Student: The target is an anti-sigma factor antagonist: MSQTMSGIDPRSTPHPTEHTVGETTVVELRGEIDIFTAPPLAARLDALTAALHPDLVLDLRSTAFIDCTGLGVLCRARNRTEARYGRLRLVTDSAGFRRILRAVGLAGVFELHSSLNEALAGTPAAVATG

The starting minibinder is: DEEREFARMTLRLALVVFEDEGDEEKAEFVRKALEELDGKSPQEIRELMRELAEKYGARPFAYRFNQ

This is the structural model for those sequences.
């Protein structure tokens, strides 16, 4: 498949996209987060968490697939953010993903929101949702 | 150590996948690997993970979001 544009294939998803809302950087994670795509993602998240008070949202709603390399990248970003007195939030409306986090021992580790608007409003993950 | 924790997460993820598929033979293998994990050296952990990938492929070690 000859292409005039690079990076449209889901398996070769380009670097995650970023945009800013107020002081918050939103990183949209699309397609697959695996051993091939995790290294550039980790490098970007390291850069975004290098200064004090990182303010990040990682949006997983367009993520199709995540392996444990990908989960490790999320954990690293969270640990770096905490060490620098910042705030990291994940956006996912996947009950299955929340179940996986609990199963792998990451229950309560991440601040989770079901929508980007909730994450940007700062709703804590401990808020009961009914 | 980080390698052991990564392996633990990987095995726990595989366990959920195999249990959801009803594959008790594979689930039991993973449960045993989890029980033995703390006694393994980093080299033994890498060998275990390579063996699992070779035997089961890459498929069981990832969560697929239902899209």
């Amino acid at each position: 498949m000859s292409q005039t544009m690079s990076g449209i294939d889901p398996r070769s998803t380009p670097h995650p996209t970023e945009h800013t809302v107020g002081e918050t950087t939103v990183v949209e994670l699309r397609g697959e987060i695996d051993i091939f795509t995790a290294p550039p993602l980790a490098a970007r998240l390291d850069a975004l968490t290098a200064a004090l008070h990182p303010d990040l949202v990682l949006d997983l709603r367009s993520t199709a697939f995540i392996d444990c390399t990908g989960l490790g990248v999320l954990c690293r970003a969270r640990n770096r953010t905490e060490a620098r007195y910042g705030r990291l939030r994940l956006v996912t409306d996947s009950a299955g993903f929340r179940r996986i986090l609990r199963a792998v021992g990451l229950a309560g580790v991440f601040e989770l929101h079901s929508s980007l608007n909730e994450a940007l409003a700062g709703t804590p993950a401990a808020v009961a949702t009914g | 150590d980080e390698e052991r924790e990564f392996a633990r997460m990987t095995l726990r993820l595989a366990l959920v996948v195999f249990e959801d598929e009803g594959d008790e033979e594979k689930a039991e293998f993973v449960r045993k690997a989890l029980e033995e994990l703390d006694g393994k050296s980093p080299q033994e952990i890498r060998e275990l993970m390579r063996e699992l990938a070779e035997k089961y492929g890459a498929r069981p070690f990832a969560y697929r979001f239902n899209q």

Tutor: Structures here are modeled, so every effect on binding is a prediction rather than a measurement.

Student: What does the binder candidate F61Y/Y63L/F65H do?

Tutor: Predicted affinity decreases sharply. The binder's Tyr63 and Phe65, both loop residues, originally lie against the target's Phe97, with Tyr63 also hydrogen-bonding to target Ser94. Leucine drops the ring and hydroxyl, and histidine is more polar, which may weaken this anchor, but the new pose is too uncertain to tell. The start remains the reference, our best design so far.

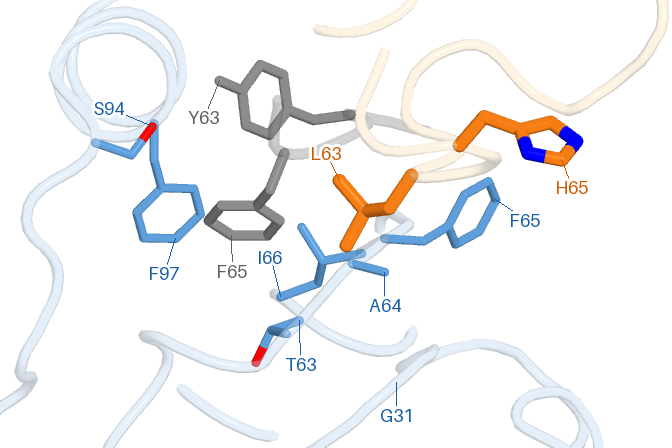
Y63L/F65H, overlaid on the earlier pose near target Phe65, Ile66 and Phe97, with old side chains gray, new ones orange and target residues blue. The close-ups each come from a single predicted structure, whose polar contacts are dashed; the text follows the consensus of the predictions, so the two can differ.

Student: And Y56F/Y63F/F65D?

Tutor: This is predicted to diminish binding, again without a reliable pose. The binder's Tyr56 has no steady target contact. Its Asp65 would bring a charge to the target's nonpolar Ile66 and Phe97, a plausible cost.

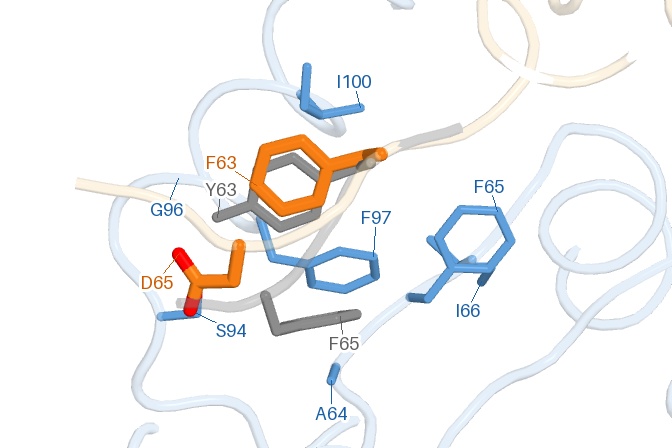
Y63F/F65D near target Ile66, Phe97 and Ile100.

Student: What about R12K/V30I/A62K?

Tutor: Predicted affinity increases, making this the reference. Where the binder's Ala62 merely rested against the target, Lys62 forms salt bridges with target Glu32 and Asp34. In the binder's first helix, Lys12 keeps touching target Val104 and adds Ala103, while position 30 stays off the interface. Charge pairing is a likely contributor, though no mutation is isolated.

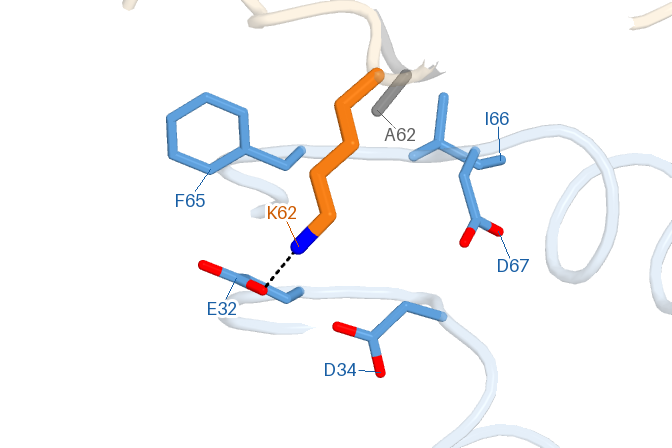
A62K near target Glu32 and Asp34.

Student: How does T10G/Y63F/F65I compare?

Tutor: Predicted affinity is essentially unchanged, so the reference stays. The binder's Phe63 loses tyrosine's hydrogen bonds to target Ser94 and Phe97. Its Ile65 touches less than phenylalanine did, but gains a backbone hydrogen bond to target Ser94, and its Asn66 bonds to target Leu60's backbone. Gains and losses may cancel.

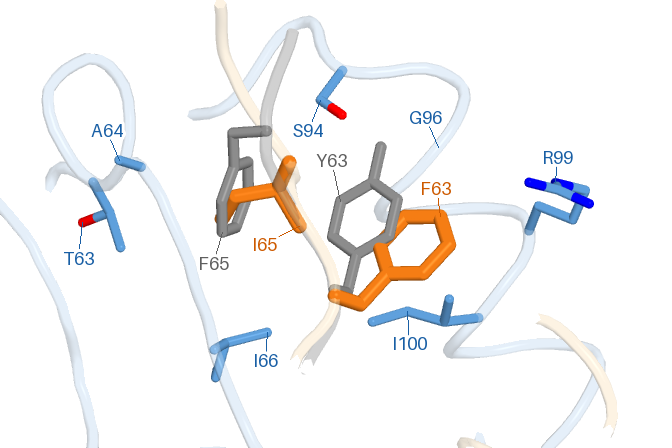
F65I/Y63F near target Thr63, Ile66, Ser94 and Ile100.

Student: And T10D/R64I?

Tutor: Again, predicted binding holds about level, and neither mutation is kept. The binder's Asp10 sits closer against target Cys68 than threonine did, but its Ile64 only grazes target Phe65, where arginine rested, and its Lys62 loses the bridge to target Glu32.

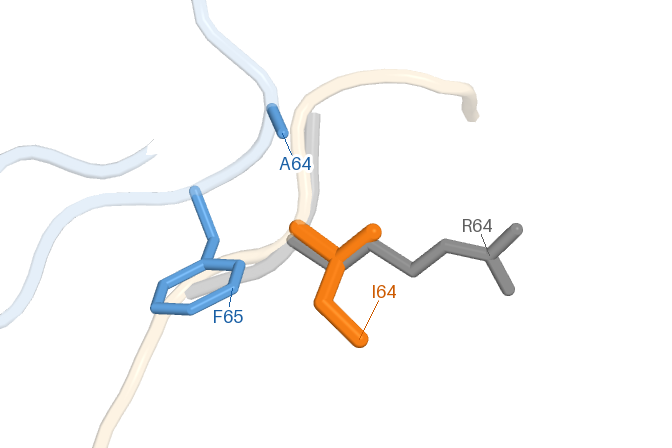
R64I near target Ala64 and Phe65.

Student: What happens with F6I/F65Y/Q67I?

Tutor: Predicted affinity decreases greatly, and no dependable pose emerges. In the reference, binder Phe6 meets target Cys68, and binder Gln67 meets target Arg61. The hydroxyl of binder Tyr65 may fit poorly beside target Ile66 and Phe97, but that is conjecture.

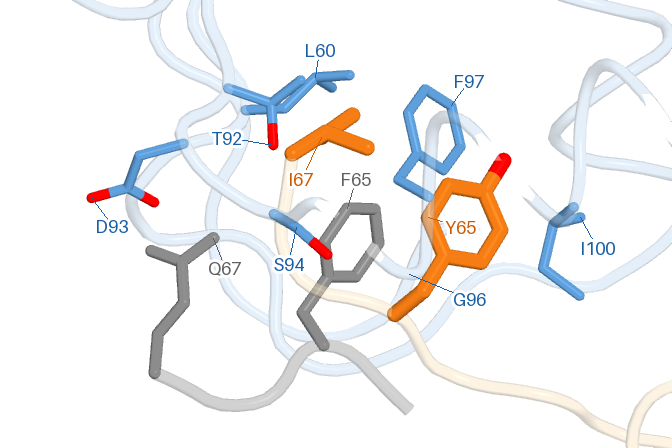
F65Y/Q67I, overlaid on the earlier pose near target Leu60, Ser94 and Phe97.

Student: What of F6M/T10G/F65I?

Tutor: It is predicted to boost binding and becomes the reference. The binder's Met6 takes over phenylalanine's contact with target Cys68, which Gly10 barely reaches. Its Ile65 stays against target Thr63, Ile66 and Phe97, and the backbone bonds involving target Ser94 and Leu60 reappear. Binder Tyr63 now hydrogen-bonds to target Arg99 instead of Ser94. Since T10G/F65I was neutral alongside Y63F, the difference could come from methionine, the retained tyrosine or both.

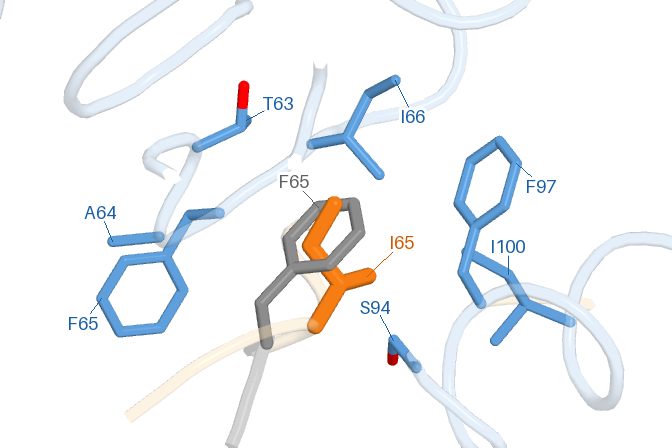
F65I near target Thr63, Ile66, Ser94 and Phe97.

Student: And F61L/Y63F/R64N?

Tutor: Predicted affinity decreases. Binder positions 61 and 64 keep their contacts, but without the hydroxyl, position 63 cannot bond to target Arg99. The binder's Asn66 also lets go of the target backbone at Leu60 and Thr63. These polar losses may explain the drop.

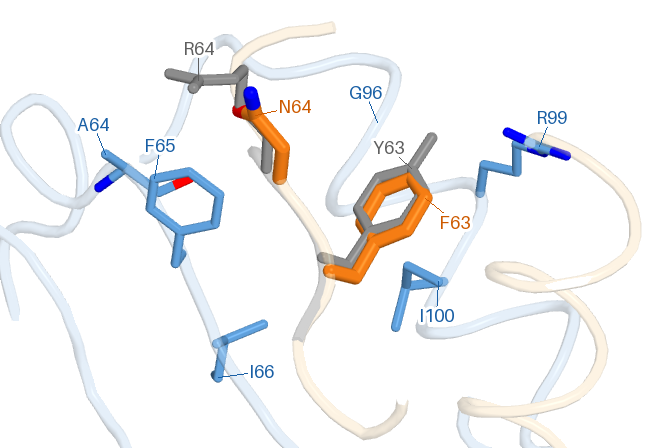
Y63F/R64N near target Phe65, Arg99 and Ile100.

Student: How about G10L/V16M/N66W?

Tutor: These are predicted to diminish binding severely, leaving the pose uncertain. The binder's Gly10 and Val16 only brushed the target, while its Asn66 hydrogen-bonded to the target backbone. All three replacements are larger, so crowding is possible, and tryptophan lacks asparagine's compact amide.

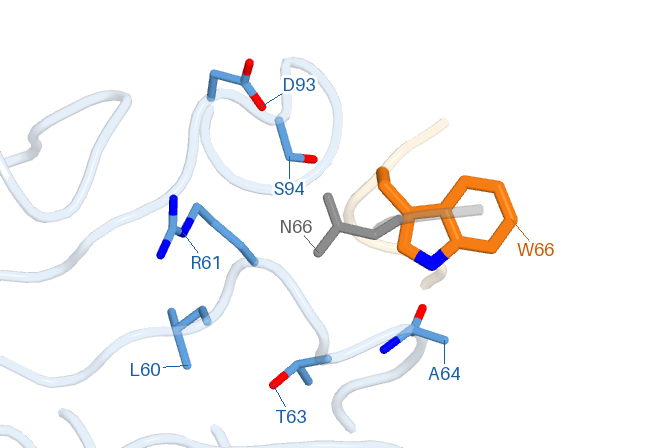
N66W near target Leu60, Arg61 and Thr63.

Student: What does F61L/K62R/R64I give?

Tutor: A large decrease in predicted affinity. The binder's Arg62 pairs with target Glu32 but loses lysine's bridge to Asp34. Its Leu61 remains marginal, and its Ile64 still meets target Phe65. These modest changes do not fully explain so big a drop.

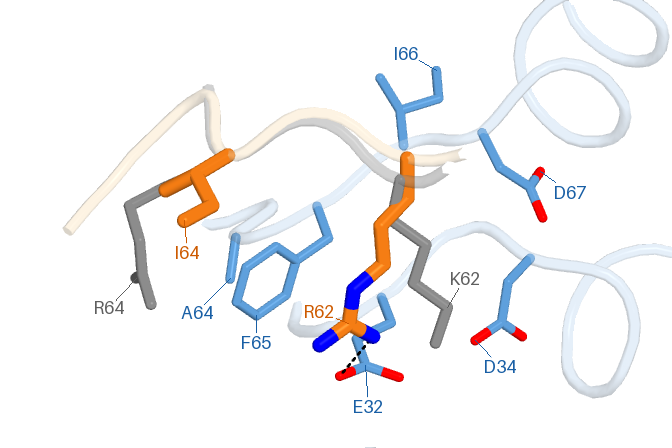
K62R/R64I near target Glu32, Asp34 and Phe65.

Student: And G10W/K62R/N66R?

Tutor: Predicted affinity decreases steeply here too. The binder's Arg62 keeps both bridges this time, so losing one cannot be a general explanation. Its Trp10 presses against target Cys68, and its Arg66 trades asparagine's bonds for others to target Arg61, Ala64 and Asp93. Added contacts need not help, perhaps because bulky side chains strain the fit.

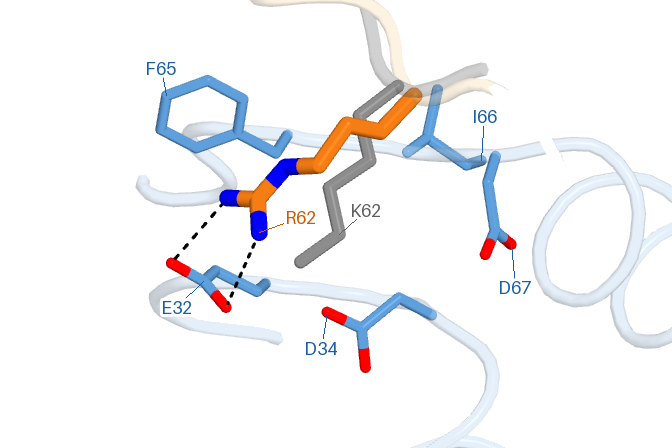
K62R near target Glu32 and Asp34.

Student: What about L13I/F18L/A53I?

Tutor: Predicted affinity increases greatly, giving a new reference. In the binder's first helix, Ile13 keeps leucine's contacts with target Asp67 and Ile100 and adds Cys68, while Val16 regains contact with target Ile100. The branched side chain may fit this largely nonpolar patch better. Binder Leu18 and Ile53 have no steady target contact but could alter the binder's own packing, so the credit is unresolved.

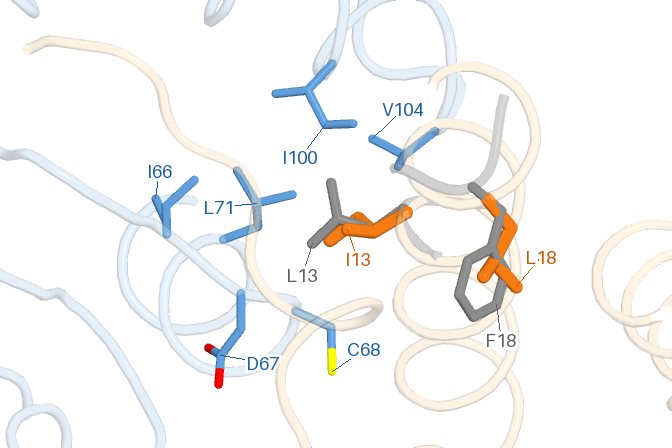
L13I/F18L near target Asp67, Cys68 and Ile100.

Student: How does G10M/K12Q fare?

Tutor: It is predicted to diminish binding. The binder's Met10 reaches target Cys68, and its Gln12 meets target Val104 as lysine did, but its Tyr63 loses the bond to target Arg99. Extra bulk or lost charge might shift the binder.

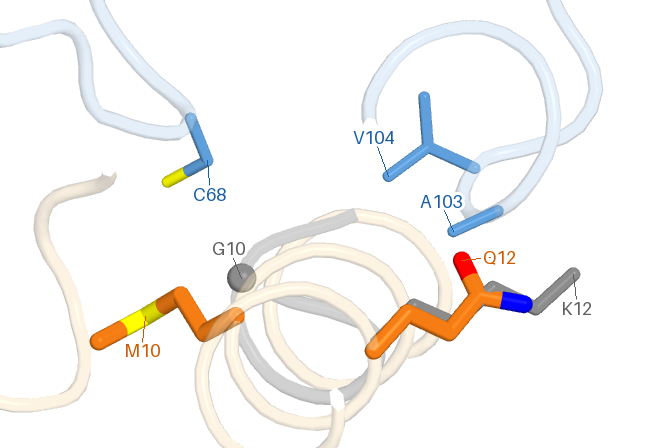
K12Q/G10M near target Cys68, Ala103 and Val104.

Student: And E5I/A58R?

Tutor: The pair is predicted to boost binding and joins the reference. Neither binder position steadily touches the target before or after, so contacts offer no explanation. A more positive net charge or a steadier fold might contribute.

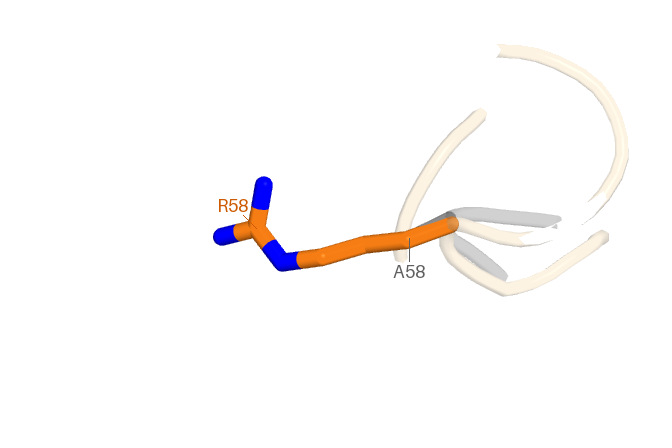
A58R, with no target residue close enough to draw.

Student: What does I13S/F61L/Y63L do?

Tutor: Predicted affinity decreases drastically, with no trustworthy pose. Binder Ile13 and Tyr63 both lean on target Ile100. Small, polar serine and ringless leucine would plausibly weaken that packing from both helix and loop.

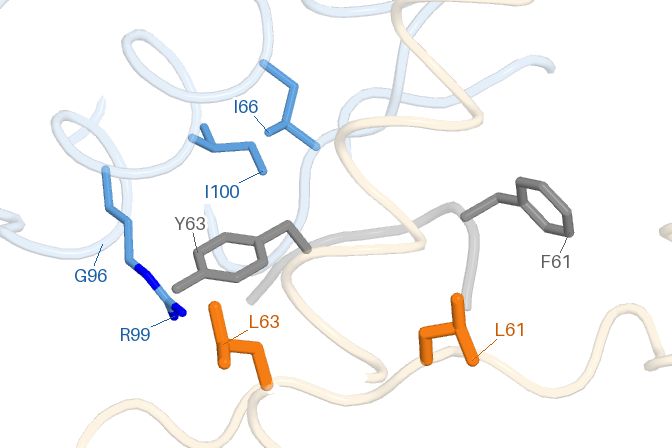
Y63L/F61L, overlaid on the earlier pose near target Ile66, Arg99 and Ile100.

Student: And K62R/Y63F/R64W?

Tutor: Predicted affinity decreases. The binder's Trp64 adds contact with target Ala64, but its Arg62 loses the bridge to target Asp34 and its Phe63 loses the bond to target Arg99. The extra packing apparently fails to compensate.

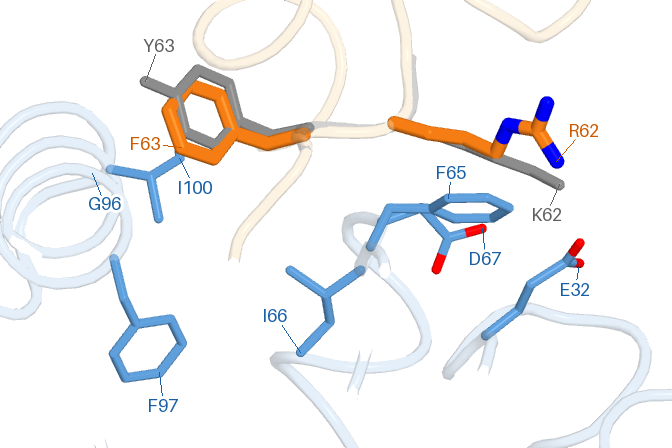
Y63F/K62R near target Glu32, Phe65 and Ile100.

Student: Which design is best overall?

Tutor: The one carrying R12K/V30I/A62K, F6M/T10G/F65I, L13I/F18L/A53I and E5I/A58R. Its predicted affinity is far above the start's, and its modeled interface is confident.

Its sequence is: DEERIMARMGLKIALVVLEDEGDEEKAEFIRKALEELDGKSPQEIRELMRELIEKYGRRPFKYRINQ

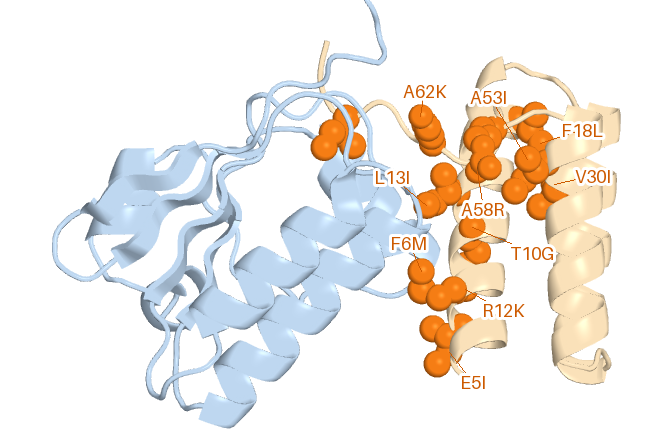
The final complex, with the target pale blue, the binder pale orange and side chains that differ from the start as orange spheres.

Student: So what does this target want from a binder?

Tutor: The predictions favor a helix and a loop working together. On the helix, nonpolar Met6, Met9, Ile13 and Val16 cover the target's Cys68, Leu71, Ile100 and Val104, while binder Asp20 pairs with target Arg99.

In the binder's loop, they favor Lys62 for the target's Glu32 and Asp34, and Tyr63, which offers a ring to target Ile100 and a hydroxyl to Arg99. The binder also benefits from nonpolar Ile65 against target Phe97 and compact Asn66 bonding to the target backbone.

They disfavor candidates with binder Arg62 or Leu63, polar side chains at 13 or 65, or bulky ones at 10 or 66. Because mutations always came in groups, these are patterns rather than proven effects of single residues.